Reshaping a minibinder against a PaaI family thioesterase

The starting design is a three-helix minibinder of 65 residues that rests its second and third helices, and the loop between them, against a PaaI family thioesterase from Betaproteobacteria. Every structure and outcome here comes from prediction, and nothing has been measured at the bench.

Target sequence: MSTHAPPQAHPQPFPIAIPFAHHLGLQFYGATEDRAEVRVWLQPPHLNGWGVAHGGLLLTMMDISMALAARSGHQEGPGVATIELKTSFLRPAEGELRGIGTVLQRTVSMAFCEGRVLNAQGDLCAHATATFKFLGGVSAPARPPR

Starting design: SMEKLKEYLKIAEDMYKNIDKYSLEEIREHRKKAVTMPIETIEEAKLYQKVKRLFYKVIKKKKAQ

This is the structural model for those sequences.
């Protein structure tokens, strides 16, 4: 029950500009060194053709929360880039949704993370794993990260 | 706004050139304001990335003292 409490009880300013998060109406509920949470109250543009949260919204919530968790130990750096993200959609998602990212492991150049989307009842709606690369730390990629 | 981003770029450039005039805390305060401002256009996003990367260089330079 309490294992999914957000790092902060109220919305916080995002630690960096994330225009897509702003566009989607995501709210930041804080980060610790290994966990971050975002929330959204579903609005019509978030929905798929069945009237529940679009899978793209859910994966975005997990990508952003995992990235915010991954970068929390390096907040003054240029951030992280998503290398790979795999998502399973487990339950139709409605109402208020919580995207939770956690860091499973860090190396000098990468972070391996796990993401979850929960509904207001605490049910697991989506799950993800992801790999992120730290930018500006070890070696610059030949192309800009996405 | 583009005007605000250009202002932060100039601030970061000045801090890099004149690193001895600024404390690490002053640099961090300016960075925080710069990297949390709203981004509304593609041109703003491009400049924002340049500003963010330059502040990182400023911080690295200051920490190396």
């Amino acid at each position: 029950m309490s294992t999914h409490a957000p790092p902060q009880a109220h919305p916080q300013p995002f630690p960096i500009a994330i225009p897509f998060a702003h566009h989607l109406g995501l709210q930041f509920y804080g980060a610790t060194e290994d966990r971050a949470e975002v929330r959204v109250w579903l609005q019509p543009p978030h929905l798929n053709g069945w009237g529940v949260a679009h899978g793209g919204l859910l994966l975005t919530m997990m990508d952003i929360s995992m990235a915010l968790a991954a970068r929390s130990g390096h907040q003054e750096g240029p951030g992280v880039a998503t290398i790979e993200l795999k998502t399973s959609f487990l339950r139709p998602a409605e109402g208020e949704l919580r995207g939770i990212g956690t860091v499973l492991q860090r190396t000098v150049s990468m972070a391996f993370c796990e993401g979850r989307v929960l509904n207001a009842q605490g049910d697991l709606c989506a799950h993800a794993t992801a790999t992120f690369k730290f930018l500006g730390g070890v070696s610059a990629p030949a192309r800009p990260p996405r | 706004s583009m005007e605000k981003l250009k202002e932060y770029l100039k601030i970061a450039e000045d801090m890099y050139k004149n690193i001895d005039k600024y404390s690490l805390e002053e640099i961090r305060e300016h960075r925080k304001k710069a990297v949390t401002m709203p981004i509304e256009t593609i041109e703003e996003a491009k400049l924002y990335q340049k500003v963010k990367r330059l502040f990182y260089k400023v911080i690295k330079k200051k920490k190396a003292q």

The binder meets two stretches of the target, mostly loop. At the first, binder V35 lies against target I16, V35 and Y48 hydrogen bond to the backbone of target A17, and I39 touches target P19. At the second, binder R28 and K63 form salt bridges with target E76, while R31, K52, Y56 and I59 line target Q75 to P78. All replacements are in the binder, and each trial is made from, and compared with, the best design so far.

Trial 1. Q: What happens with H30Q, P38M and R53V, at positions with no steady hold on the target? A: Predicted binding is reduced, and the model cannot place the binder reliably. No direct contact was removed, so the old contacts do not explain the loss. The starting design stays.

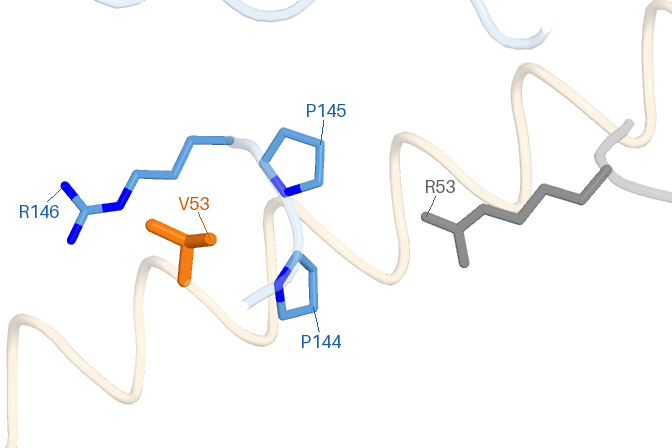
R53V laid onto the earlier pose near target P144, P145 and R146, with the old side chain gray, the new one orange and target residues blue. Only one of the repeated predictions is pictured each time, with dashes for its possible hydrogen bonds; the description keeps to bonds found in a majority of the models.

Trial 2. Q: R31 touches target E76 and hydrogen bonds to the Q75 backbone, V35 meets target I16 and A17, and R53 is free. How do R31N, V35I and R53K fare? A: The variant scores below the starting design, with an uncertain pose. Asparagine may be too short to reach Q75, or isoleucine may crowd the backbone pairing with A17.

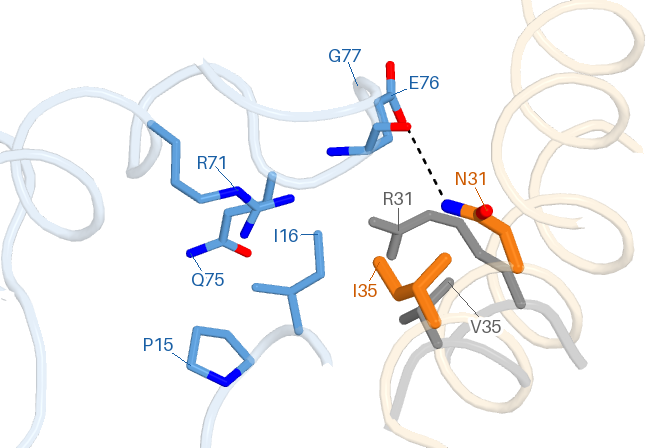
V35I and R31N beside target P15, I16, R71 and Q75 to G77.

Trial 3. Q: P38 makes no steady contact, I39 touches target P19, and Y48 and K52 bond to the backbones of target A17 and P78. What follows from P38M, I39P, Y48M and K52R? A: This is a better predicted binder, and all four are carried forward. M38 spreads across target A17, I18, P19 and H22, while P39 keeps the P19 contact. R52 retains the P78 bond, though near the like charge of target R71, and M48 has no steady partner. Covering a largely nonpolar patch with methionine plausibly helps, but P38M was also in trial 1, so its neighbors may matter.

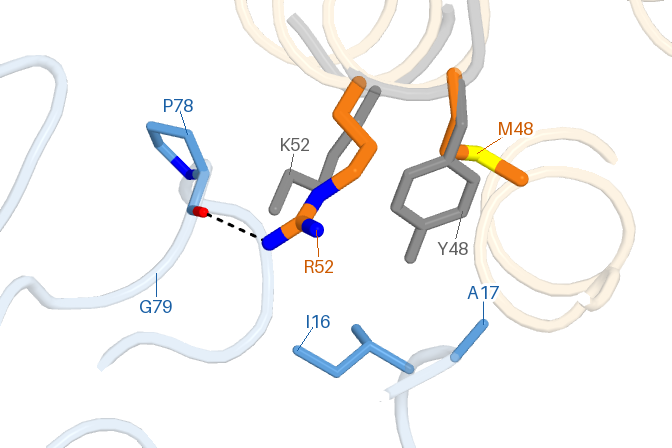
K52R and Y48M with target I16, A17, P78 and G79.

Trial 4. Q: Do H30Q, E44D and L54E matter, when none of the old residues engages the target? A: Predicted binding is essentially unchanged. The new residues also stay clear, which probably explains the tolerance, although R52 now leans on target P78. The trial 3 design stays.

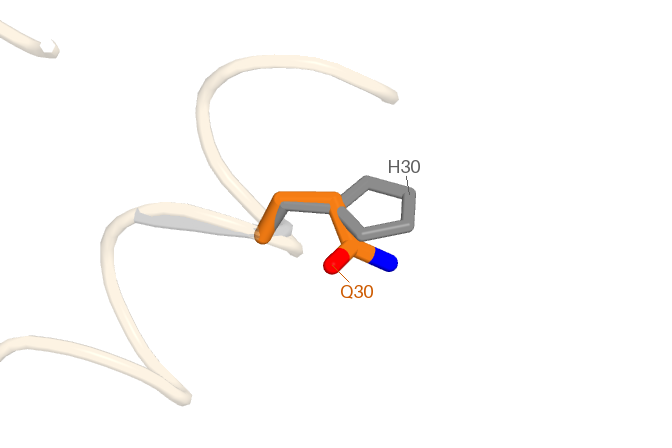
H30Q, with no target residue close enough to draw.

Trial 5. Q: M37 grazes target A17, M38 covers A17 to P19 and H22, P39 touches P19, and R52 bonds to the P78 backbone. What do M37S, M38P, P39I and R52A do? A: The design scores far below the best so far, and no dependable pose emerges. Undoing the trial 3 loop while shortening R52 probably weakens the hold on both target stretches at once.

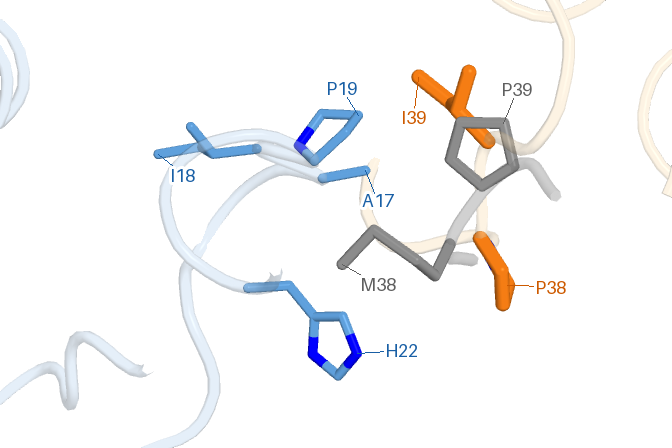
M38P and P39I beside target A17, I18, P19 and H22.

Trial 6. Q: R28 pairs with target E76, M38 covers the patch around target P19, and K60 brushes target G136. How about R28Q, M38L and K60R? A: By the model, this variant is less likely to bind. Q28 trades the salt bridge for a hydrogen bond, L38 keeps P19 and H22 but loses A17 and I18, and R60 reaches target P141. The lost charge pair, the shorter reach of leucine, or both may be responsible.

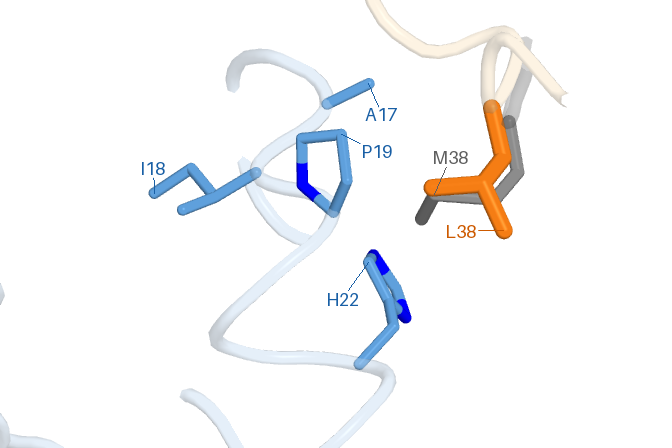
M38L against target A17, I18, P19 and H22.

Trial 7. Q: E29, Q49 and R53 have no steady target partners. What comes of E29A, Q49F and R53V? A: Predicted binding is improved, and this becomes the best design so far. F49 settles against target L135, V53 and R52 both rest on target P78, and A29 stays free. Burying more nonpolar surface is a likely reason, though R53V's presence in trial 1 shows that it guarantees nothing alone.

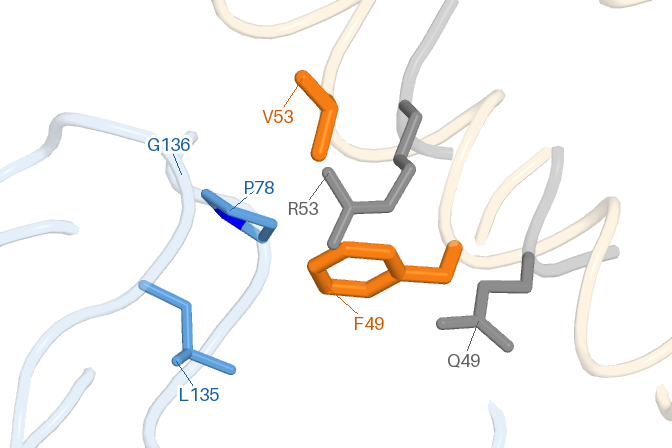
Q49F and R53V near target P78, L135 and G136.

Trial 8. Q: R28 pairs with target E76, F49 touches L135, R52 lies on I16 and P78 and bonds to the A17 backbone, and K60 grazes G137. What results from R28Y, F49Y, R52L and K60Q? A: The result is a much poorer predicted binder, with no trustworthy placement. Tyrosine cannot supply R28's charge, nor leucine R52's side-chain hydrogen bond, so these two are reasonable suspects.

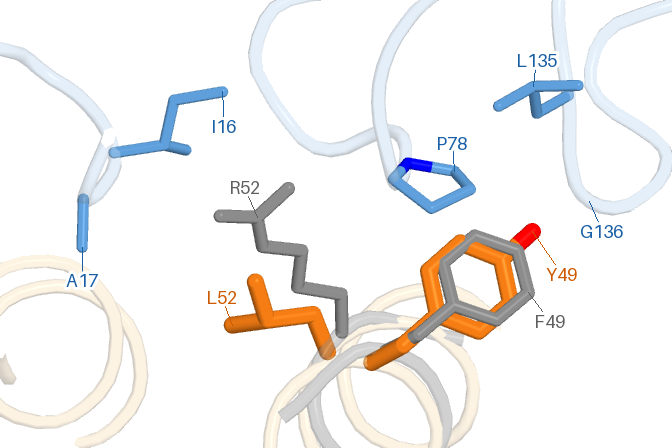
F49Y and R52L laid onto the earlier pose near target I16, A17, P78, L135 and G136.

Trial 9. Q: R31 bonds to the backbone of target Q75 and E76, T36 skims F14 to A17, Y56 covers E76 to P78 and V138, and A64 is free. What about R31D, T36I, Y56L and A64Y? A: Predicted binding falls sharply, and the pose becomes uncertain. Aspartate would bring negative charge toward E76, while leucine offers less surface than the tyrosine ring. Either could undermine this side of the interface.

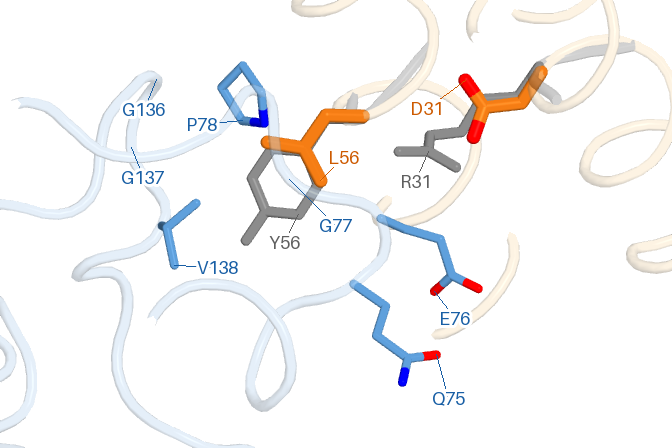
R31D and Y56L laid onto the earlier pose beside target Q75 to P78 and G136 to V138.

Trial 10. Q: L9, K10 and S23 make no steady contact, while P39 touches target P19. How does the design take L9Y, K10A, S23T and P39I? A: It scores far below the best so far and cannot be placed with confidence. P39I, also present in trial 5, is the only replacement at the interface. Isoleucine served in the starting loop, but proline's rigidity may help position M38 in this one.

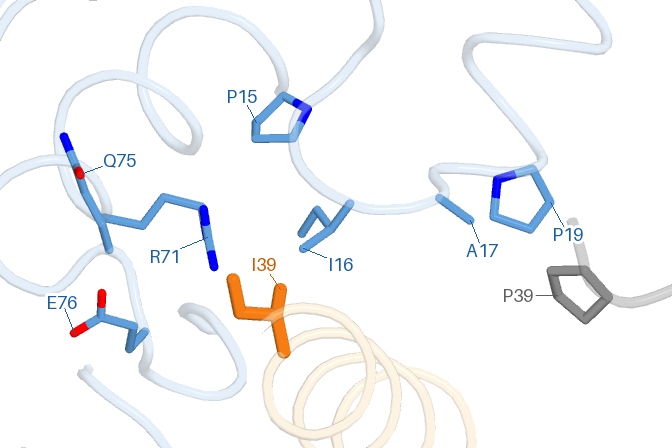
P39I laid onto the earlier pose, with target P15 to A17, P19, R71, Q75 and E76.

Trial 11. Q: What do L9Y, K21N and L54E change, at positions that do not engage the target? A: Predicted binding stays about level. None finds a partner, though F49 adds a contact with target P78 and R52 bonds to its backbone. Extra contacts evidently need not raise the prediction, and the trial 7 design stays.

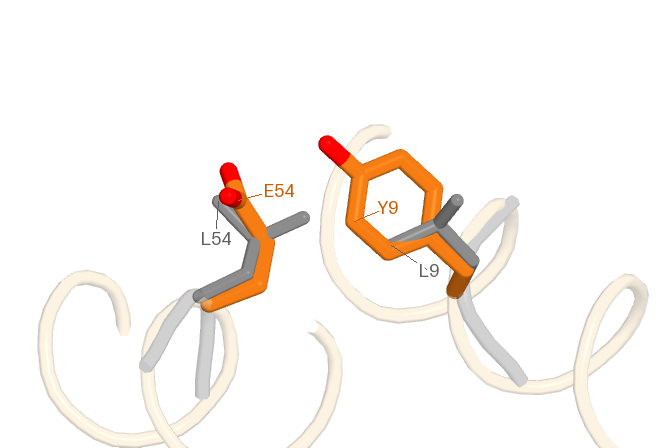
L9Y and L54E, with no target residue within drawing range.

Trial 12. Q: T41, E44 and L47 likewise lack steady target contacts. What is the effect of T41N, E44D and L47A? A: The model makes this design more likely to bind, and all three are kept. None touches the target, but M48 now rests on target A17 and P19. The replacements may act indirectly, adjusting the start of helix 3 so that M48 seats better.

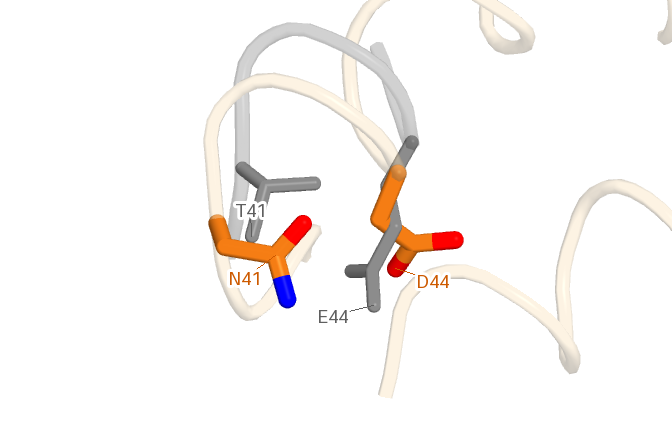
T41N and E44D, with no target residue near enough to show.

Trial 13. Q: A47 is free, F49 touches target L135, and R52 bridges target I16, A17 and P78. Where do A47L, F49Q and R52A lead? A: They give a poorer predicted binder. Q49 only skims P78 and L135, A52 keeps just P78, and M48 leaves A17 and P19. That last shift fits the idea that a small residue at 47 helps seat M48, although losing arginine's reach could equally explain the decline.

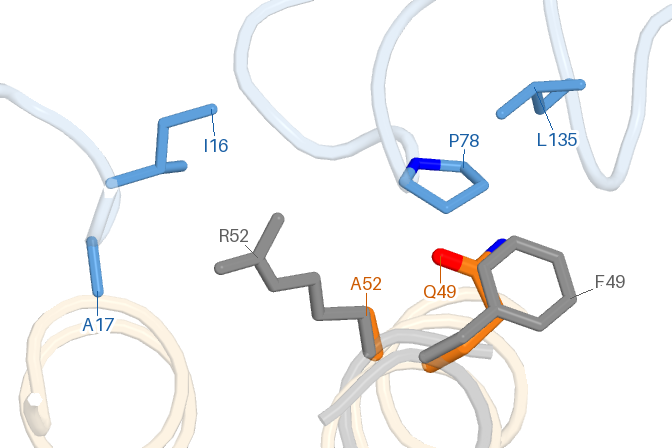
R52A and F49Q with target I16, A17, P78 and L135.

Trial 14. Q: R28 pairs with target E76, V35 sits against I16 and the A17 backbone, and K60 has no steady partner. How do R28H, V35Y and K60L turn out? A: Predicted binding is greatly reduced, with no settled pose. Histidine is short and mostly uncharged, a weak substitute in a salt bridge, and tyrosine may be too bulky where the two backbones meet.

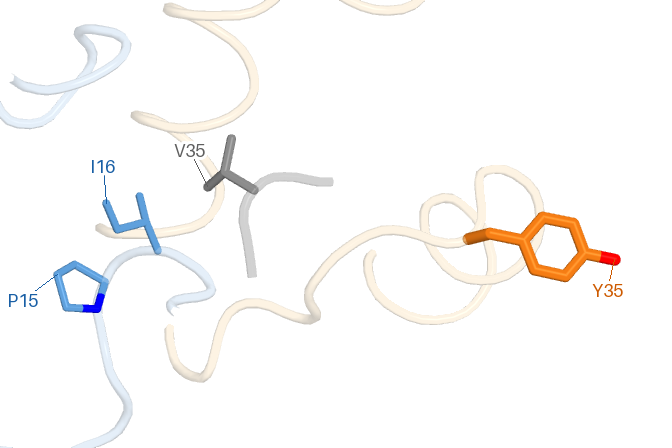
V35Y laid onto the earlier pose next to target P15 and I16.

Trial 15. Q: L9 and L54 are free, M37 grazes target A17, and F49 touches target L135. What do L9Y, M37Y, F49L and L54E bring? A: The variant scores above the best design so far and replaces it. Y37 still only grazes A17, L49 lightly meets P78 and L135, and R52 adds a bond to the P78 backbone. L9Y and L54E were part of the neutral trial 11, which points tentatively to positions 37 and 49, but the contacts offer no clear explanation.

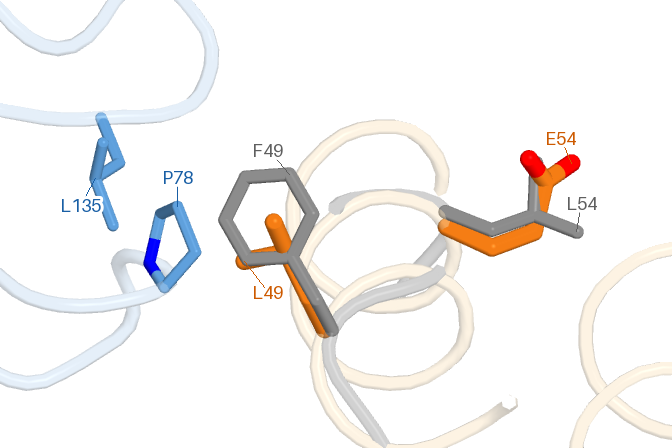
F49L and L54E, with target P78 and L135.

Trial 16. Q: R31 bonds to the backbone of target Q75 and E76, V53 touches P78, and I59 lies against E76. What happens with R31K, V53W and I59K? A: This variant is far less likely to bind, by the model, and its placement is unreliable. Lysine keeps the charge at 31 but lacks arginine's broad hydrogen-bonding head. Tryptophan may also crowd P78, and K59 gives up a nonpolar side chain.

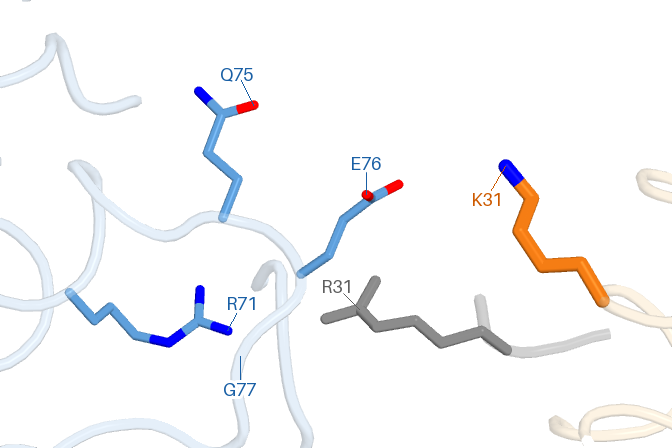
R31K laid onto the earlier pose near target R71 and Q75 to G77.

Trial 17. Q: Y37 grazes target A17, M48 rests on A17 and P19, and L49 skims P78 and L135. What follows from Y37V, M48W and L49V? A: Predicted binding drops steeply. V37 and W48 keep the same partners, but V49 loses touch. R31 and R52 lose their bonds to the E76 and A17 backbones respectively, and V53 leaves P78. The bulky tryptophan may wedge the surfaces apart, though the two valines could contribute.

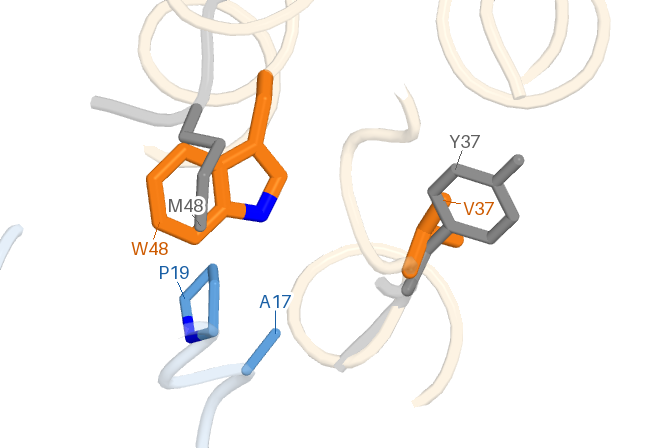
M48W and Y37V beside target A17 and P19.

Trial 18. Q: T36 skims target F14 to A17, Y37 grazes A17, and Y56 covers E76 to P78 and V138. How do T36Y, Y37I and Y56N fare? A: The design scores far below the best so far, and the model finds no convincing pose. Small, polar asparagine probably cannot cover what the ring did, and a tyrosine at 36 may crowd the target loop.

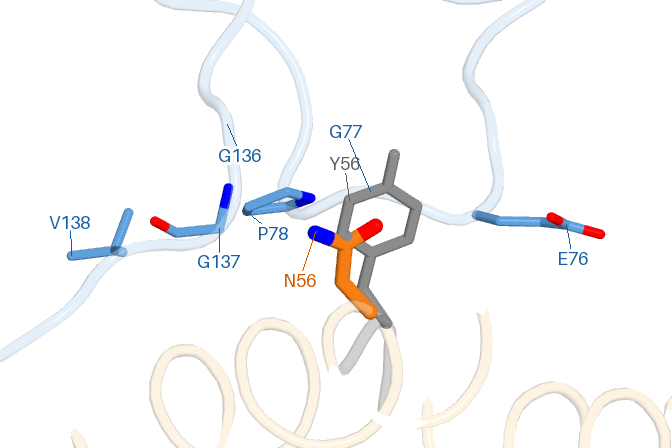
Y56N with target E76 to P78 and G136 to V138.

The overall best is the trial 15 design, which builds on trials 3, 7 and 12. It is a far better predicted binder than the start, and its modelled interface is confident.

Final design: SMEKLKEYYKIAEDMYKNIDKYSLEEIRAHRKKAVTYMPENIEDAKAMLKVRVEFYKVIKKKKAQ

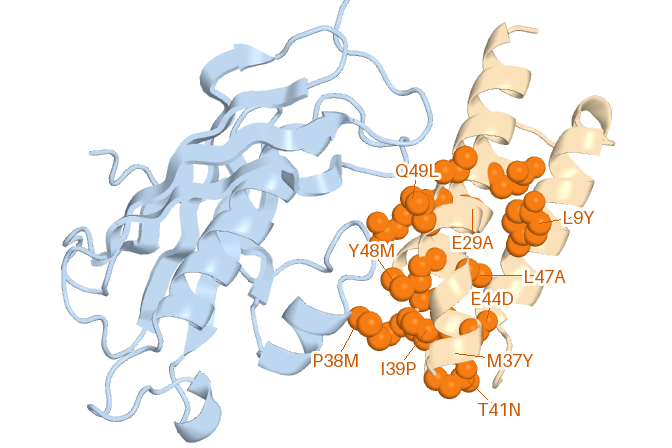
The final complex, with the target pale blue, the binder pale orange and side chains that differ from the start as orange spheres.

What does this target want from a binder? Replacements always came in groups, so single-position preferences are inferences. Around target E76, the predictions favor positive charge from binder R28 and K63, an arginine at 31 to hydrogen bond with the backbone, and nonpolar support from I59. Along target I16 to H22, they favor a compact V35 that lets the backbones pair, a flexible M38 followed by P39, and M48 with a small neighbor at 47. Around target P78, they favor the broad ring of Y56, a modest nonpolar V53, leucine or phenylalanine at 49, and a long R52 that links both target stretches.

The predictions disfavor designs that replace the arginines at 28, 31 or 52, shrink Y56, restore isoleucine at 39 in the remodelled loop, or put large aromatic side chains at 35, 36 or 53, or tryptophan at 48. Positions away from the interface are often tolerant, but they can still shift predicted binding in either direction.